Client: The target is a protein dehydratase from Rhizobiaceae.

Target sequence: MKTGETFKTETLEVSSKDIIDFAALWDPQPFHLSAEAGKGTQFGGLIGSGLQSLCSMVKLGVESGFLTKNGIAGLSVENLRFRAPLRPEMVVYAEFEVKNARPSSKDPQRIIATLAATLKDVAGPTIITADLVNLYHNTEGV

Starting minibinder: DDDELESIVDGLMALSESELRRFVREANSGRSRRVRVLLVTRVRVSDGRDILLIIFFLNLNGRLTIIFLFYPVRRRRRRSS

Structure prediction before any mutation:
Amino acid sequence: MKTGETFKTETLEVSSKDIIDFAALWDPQPFHLSAEAGKGTQFGGLIGSGLQSLCSMVKLGVESGFLTKNGIAGLSVENLRFRAPLRPEMVVYAEFEVKNARPSSKDPQRIIATLAATLKDVAGPTIITADLVNLYHNTEGV
Amino acid sequence: DDDELESIVDGLMALSESELRRFVREANSGRSRRVRVLLVTRVRVSDGRDILLIIFFLNLNGRLTIIFLFYPVRRRRRRSS
């Protein structure tokens, strides 16, 4: 994991069922649970929870191998911003940029890296941005 | 701070898969817990590994933190006969 390194994931199609199922557990607001309820709001239809957007971004990074090559865990998510709603039928992907990396003070055989992360729709806006503070095994010098 | 979070991660990563799945079930069984699990999913990485991805909130004395675990799992244990 080197400062300045960038990565772009494959895509994920977002379904209405995925939105409703996630929200039923974690964010059961009317506009996350039905399109009809959403039509009466500023969102104009069903939208996904911002937490779903975060989980989708991380999962895409894991599937790609980018977050998991020598990766142990994410320690924190900082500066999380919800830029646009997650909508049914969006095709989303994640982008990551390594902003910095430093040795772990607990274990000098480990690296803590801060990644600028975004989730984007292929046809439209950035959906969320965040800084991921992730823990890695050190296989080479940074 | 990062040291405390690393120690928590180390503790969870030292669990067996069955113990970790119990941790997840117990974390989500009550209304007010220090841990709330948002996602548990087995993910096939592009390099062929399987990872149990666990994403959760952790409340440390009023500070809310989001943690991801990249827990390695075995694809299969062969049973000889």

Consultant: All structures and binding outcomes here are computed predictions, not experimental measurements.

Client: What does Leu38Phe/Phe57Glu/Phe68Tyr do to the binder?

Consultant: It is predicted to strengthen binding and becomes the current lead. On strand 3, Tyr68 keeps the backbone pairing with target Gly74 and adds a hydrogen bond to target Asn134, a plausible benefit of its hydroxyl. Loop residue 38 loses target Cys55, and Glu57 on strand 2 leaves target Leu51. Their separate contributions are unresolved.

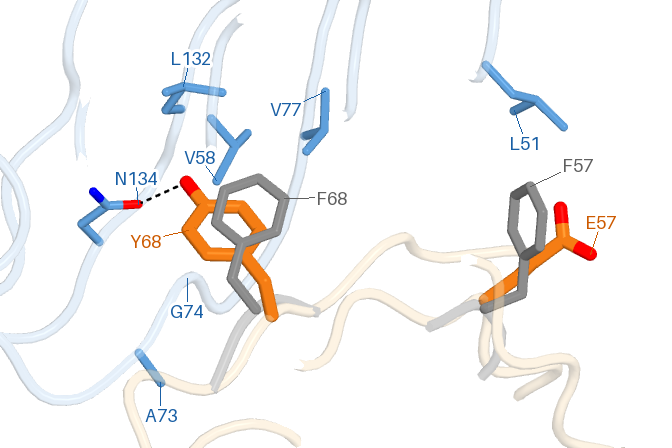
Phe68Tyr and Phe57Glu near target Leu51, Gly74 and Asn134, with old side chains gray, new ones orange and target residues blue. Here and below, any dashes link polar atoms that lie close in one sampled model; a bond that most other predictions lack is treated as absent in the text.

Client: How about Val9Ile/Asn28Asp/Ile55Ala?

Consultant: Predicted binding is about unchanged, so the lead stays. On helix 1, Ile9 meets target Ala73 as valine did. Asp28 on helix 2 largely releases target Trp26, and Ala55 on strand 2 loses target Cys55 and Val58. New packing by binder Val37 and Phe38 may compensate.

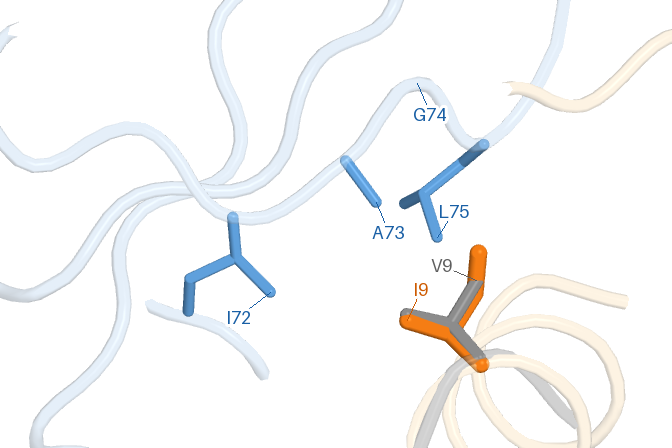
Val9Ile beside target Ala73 and Leu75.

Client: And Val9Met/Ile67Gln/Tyr68Leu?

Consultant: This variant is predicted to bind more weakly. Met9 keeps target Ala73, and Gln67 gains a hydrogen bond to target Leu75's backbone. However, Leu68 has no hydroxyl for target Asn134, and binder Phe70 loses its backbone bond to target Ile72, suggesting a looser strand 3.

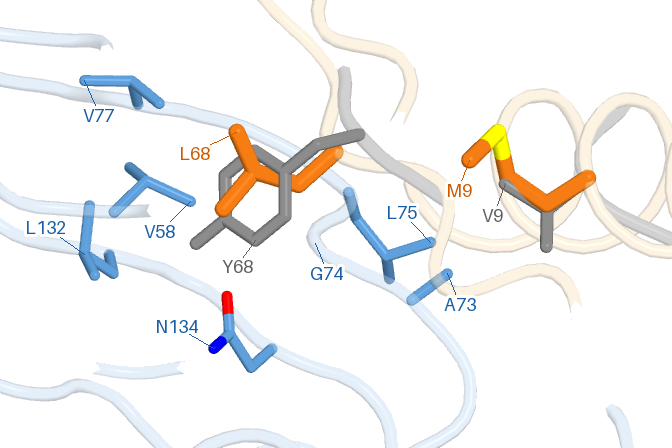
Tyr68Leu and Val9Met with target Val58, Ala73 and Asn134.

Client: What happens with Leu5Phe/Glu6Phe/Asp10Glu?

Consultant: These helix 1 substitutions are predicted to weaken binding. Phe5 mostly loses target Leu75. Phe6 retains packing but cannot reproduce the hydrogen bond to target Ser104 or the salt bridge to target Arg110. Glu10 still pairs with that arginine but drops target Lys106.

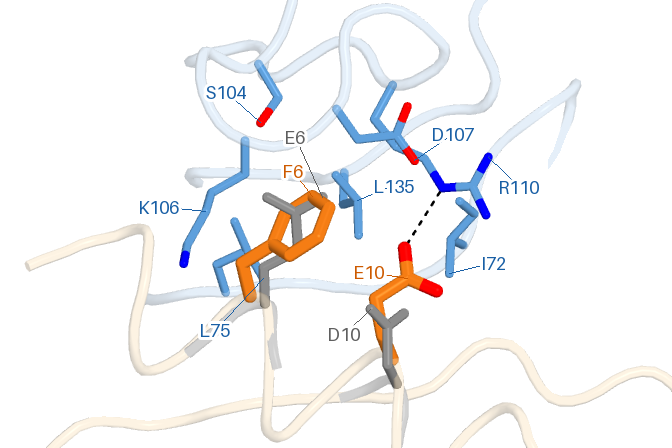
Glu6Phe and Asp10Glu near target Ser104, Lys106 and Arg110.

Client: What about Ser7Trp/Met13Trp/Ser46His?

Consultant: It is predicted to weaken binding greatly. Trp7 and Trp13 turn glancing contacts with target Lys106 and Ile72 into packing, while loop residue 46 loses its hydrogen bond to target Ser64's backbone. A small serine may suit that loop, though the bulky tryptophans could also be responsible.

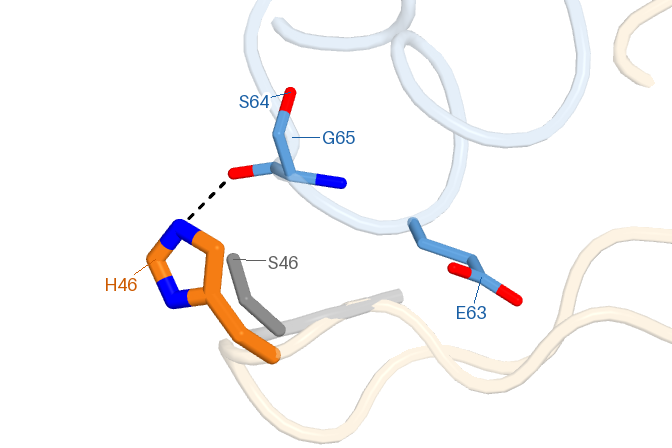
Ser46His beside target Glu63, Ser64 and Gly65.

Client: How does Phe38Pro/Val40Ser/Thr41Glu fare?

Consultant: It is predicted to bind more tightly and becomes the current lead. Pro38 gives up a backbone hydrogen bond to target Trp26 but nestles against the target's Phe22, Trp26, Leu51 and Cys55, a nonpolar patch suited to its ring. On strand 1, Glu41 replaces simple packing against target Lys59 with a salt bridge. Either could help; position 40 has no lasting contact before or after.

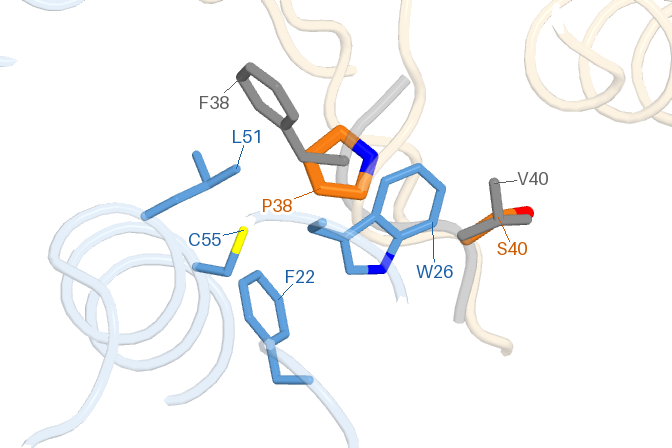
Phe38Pro and Val40Ser with target Phe22, Trp26, Leu51 and Cys55.

Client: And Glu41Asp/Val43Trp/Ser46Asn?

Consultant: Much weaker binding is predicted. Asp41 loses the salt bridge to target Lys59, probably because it is shorter. Trp43 on strand 1 adds bulk without reaching new partners, and Asn46 loses the backbone pairing with target Glu63.

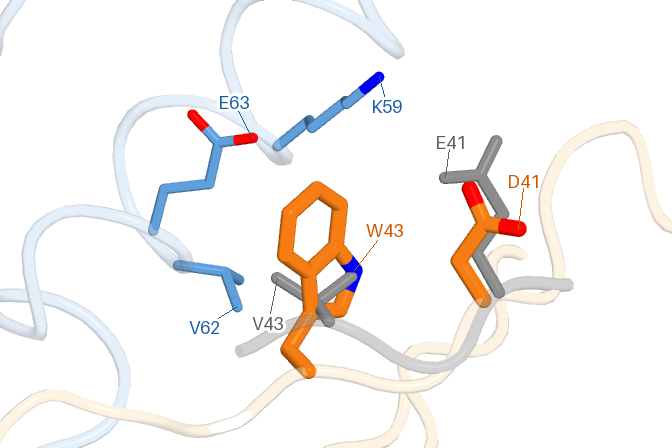
Val43Trp and Glu41Asp near target Lys59, Val62 and Glu63.

Client: What does Asp10Glu/Arg36Met/Val43Leu do?

Consultant: It is predicted to weaken binding sharply. Loop residue 36 abandons its hydrogen bond and packing with target Trp26 for target Leu51, and binder Pro38 loses target Phe22 and Trp26. Glu10 drops target Arg110. Leu43 keeps valine's partners, so its contacts reveal no penalty.

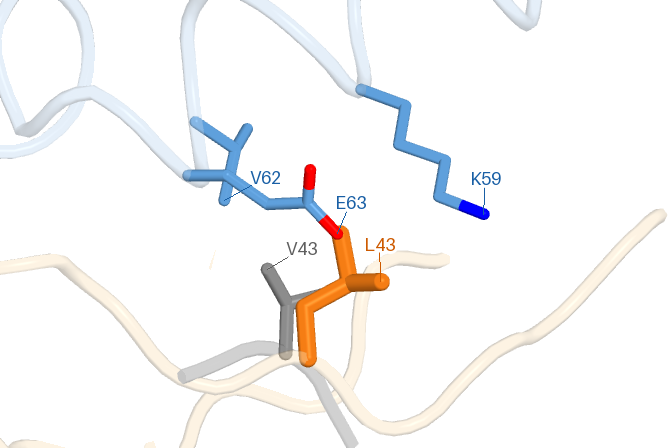
Val43Leu against target Lys59, Val62 and Glu63.

Client: How about Glu6Asp/Ile66Met/Leu69Glu?

Consultant: This variant is predicted to bind far more weakly. In the lead, Glu6 pairs with target Arg110, Ile66 meets target Leu54 and Val77, and Leu69 skims target Ile72 and Ala73. The variant cannot be placed reliably, so contacts cannot explain the drop.

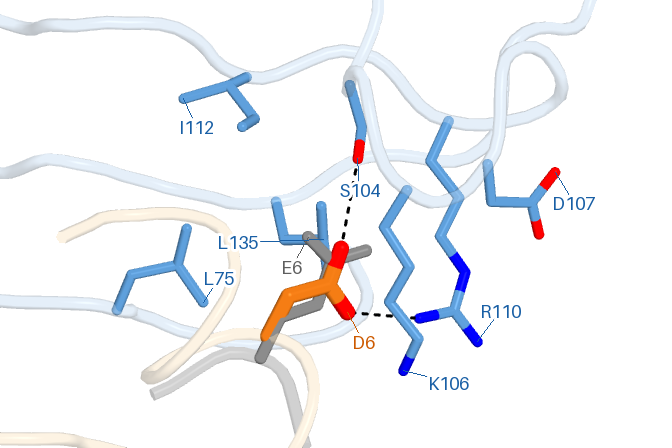
Glu6Asp with target Ser104, Lys106 and Arg110.

Client: And Val9Ser/Asn28Met/Ile66Asn?

Consultant: Binding is predicted to weaken. Ser9 only grazes valine's partners, target Ala73 and Leu75, and Asn66 on strand 3 loses target Leu54, while Met28 keeps target Trp26. The polar replacements probably cover these greasy surfaces less well.

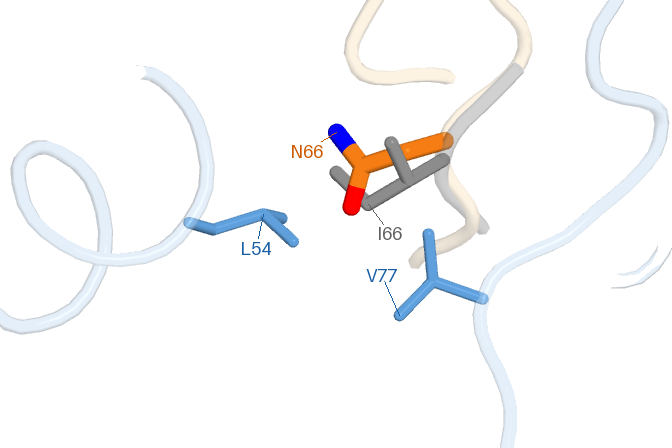
Ile66Asn beside target Leu54 and Val77.

Client: What comes of Leu39Pro/Val43Leu/Phe70Trp?

Consultant: It is predicted to bind much more weakly. Trp70 keeps its packing partners but exchanges backbone pairing with target Ile72 for a hydrogen bond to target Gly71. Leu43 loses target Glu63. Pro39 shifts from target Cys55 to Trp26 and, lacking an amide hydrogen, may disturb strand 1.

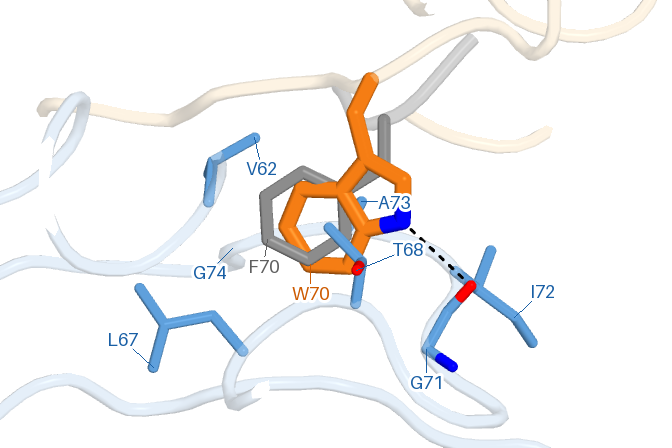
Phe70Trp among target Val62, Leu67, Gly71 and Ile72.

Client: What about Pro38Ile/Ile66Phe/Ile67Thr?

Consultant: It is predicted to bind about equally well, leaving the lead in place. Phe66 adds target Leu51 and backbone pairing with target Val77, and Thr67 hydrogen-bonds to target Leu75's backbone. Ile38 loses target Phe22 but gains a backbone bond to target Trp26. Other hydrophobic residues thus seem tolerable at 38 and 66.

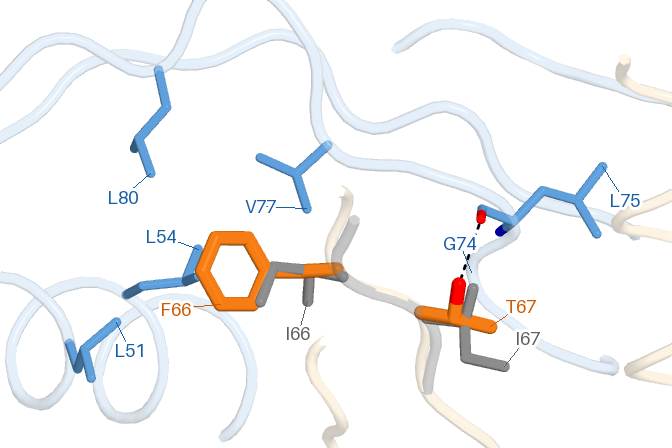
Ile66Phe and Ile67Thr with target Leu51, Leu54, Leu75 and Val77.

Client: And Met13Asn/Pro38Ile/Tyr68Phe?

Consultant: These substitutions are predicted to weaken binding. Phe68 picks up target Val77 and Leu132 but loses the hydrogen bond to target Asn134. Position 13 stays peripheral, and Ile38 gives up packing against target Phe22 and Trp26. Since Ile38 is tolerated in the previous variant, the missing hydroxyl is a reasonable suspect.

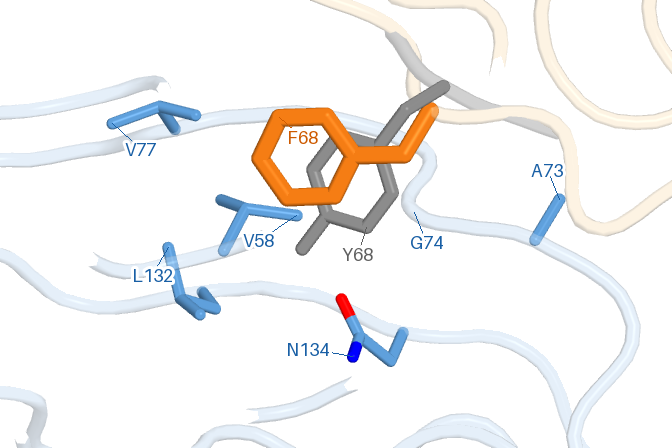
Tyr68Phe near target Val77, Leu132 and Asn134.

Client: How does Val9Met/Val45Leu/Phe70Lys compare?

Consultant: Far weaker binding is predicted. Lys70 loses target Val62 and Ala73 and the backbone pairing with target Ile72; a charged chain probably suits this largely nonpolar site poorly. Met9 loses target Leu75. Leu45 reaches target Thr68, but neighboring binder Ser46 loses its hydrogen bonds.

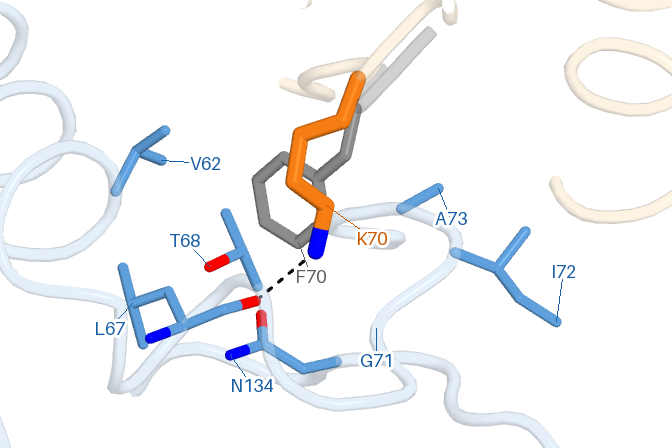
Phe70Lys among target Val62, Leu67, Ile72 and Ala73.

Client: What happens with Val9Met/Arg36Thr/Val45Trp?

Consultant: It is predicted to weaken binding substantially. Trp45 on strand 1 turns marginal contacts into hydrogen bonds with target Gly65 and Thr68, while binder Arg49 loses its bond to that threonine. Thr36 releases target Trp26, and Met9 loses target Leu75. Those losses may outweigh the additions.

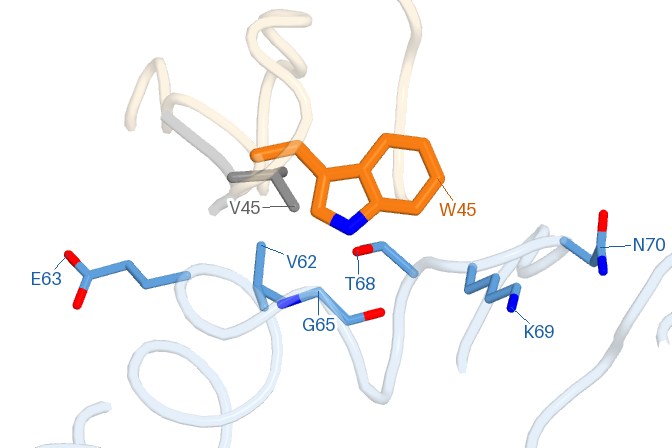
Val45Trp beside target Gly65, Thr68 and Lys69.

Client: And Asp3Leu/Glu6Arg/Asp10Glu?

Consultant: Predicted binding hardly changes, and the lead stays. Leu3 trades a hydrogen bond with target Ser105 for packing against target Lys106. Arg6 keeps target Ser104 but loses target Arg110, while Glu10 pairs only with that arginine. Tolerating a charge reversal suggests that not all of helix 1's salt bridges are essential.

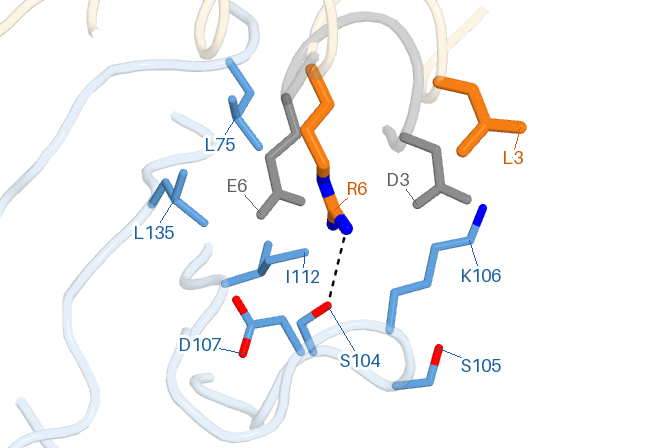
Glu6Arg and Asp3Leu near target Ser104, Ser105 and Lys106.

Client: What about Glu6Ser/Asn28Val/Tyr68Trp?

Consultant: This variant is predicted to bind much more weakly. Trp68 retains the backbone pairing but loses target Ala73 and Asn134, so the larger ring seems a poor stand-in for tyrosine. Ser6 replaces the salt bridge to target Arg110 with a hydrogen bond, and Val28 scarcely reaches target Trp26.

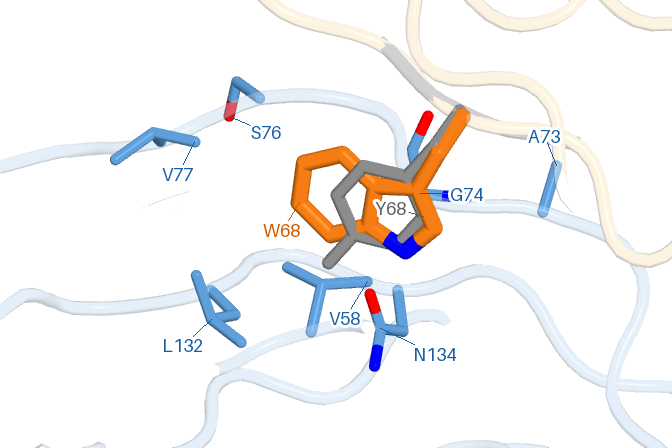
Tyr68Trp with target Ala73, Gly74 and Asn134.

Client: How does Leu5Val/Glu6Asp/Pro38Ala fare?

Consultant: It is predicted to weaken binding. Val5 keeps target Leu75, but the shorter Asp6 loses target Ser104 and Arg110. Of proline's partners, Ala38 retains only target Trp26, probably being too small to cover the patch.

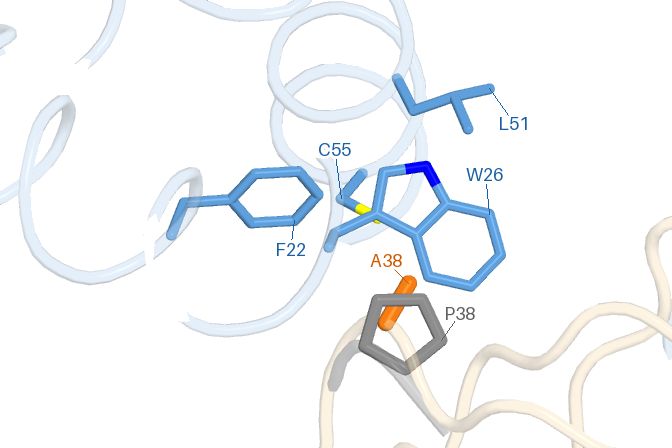
Pro38Ala near target Phe22, Trp26, Leu51 and Cys55.

Client: And Val45Leu/Ile66Gly/Tyr68Asn?

Consultant: Binding is predicted to weaken greatly. Gly66 has no side chain to bury against target Leu54 and Val77, and Asn68 loses target Ala73 and Asn134 despite keeping its backbone pairing. Leu45 again meets target Thr68 as binder Ser46 loses target Glu63. Stripping bulk from strand 3 probably contributes.

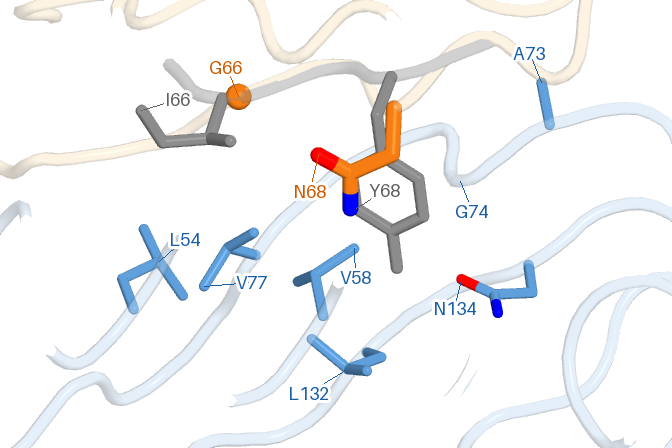
Tyr68Asn and Ile66Gly with target Leu54, Val58, Val77 and Asn134.

Client: Which design is best overall?

Consultant: The predictions favor the current lead, which carries Leu38Pro/Val40Ser/Thr41Glu/Phe57Glu/Phe68Tyr relative to the start. It is predicted to bind more tightly than the starting design, with a confidently modelled interface.

Final minibinder: DDDELESIVDGLMALSESELRRFVREANSGRSRRVRVPLSERVRVSDGRDILLIIFELNLNGRLTIIYLFYPVRRRRRRSS

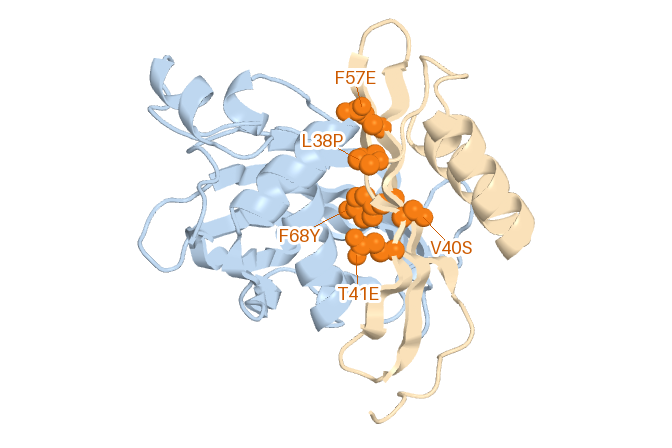
The final complex, with the target pale blue, the binder pale orange and side chains that differ from the start as orange spheres.

Client: What does this target want from a binder?

Consultant: Because the substitutions come in groups, individual preferences are inferred. The predictions favor a strand 3 that pairs with the backbone of target Ile72 and Gly74. It should present phenylalanine at 70, a sizeable hydrophobic residue such as isoleucine or phenylalanine at 66, and tyrosine at 68 to reach target Asn134.

Elsewhere on the binder, they favor proline, or perhaps isoleucine, at 38 and arginine at 36 around target Trp26, glutamate at 41 for target Lys59, and compact Val43, Val45 and Ser46. Helix 1 tolerates some changes of charge, with valine or isoleucine suiting position 9.

They argue against small or polar residues at 66, replacing Tyr68 or Phe70, shortening Glu41, and adding bulk at 43, 45 or 46. Extra contacts alone do not ensure tighter predicted binding, especially when existing hydrogen bonds are lost along the way.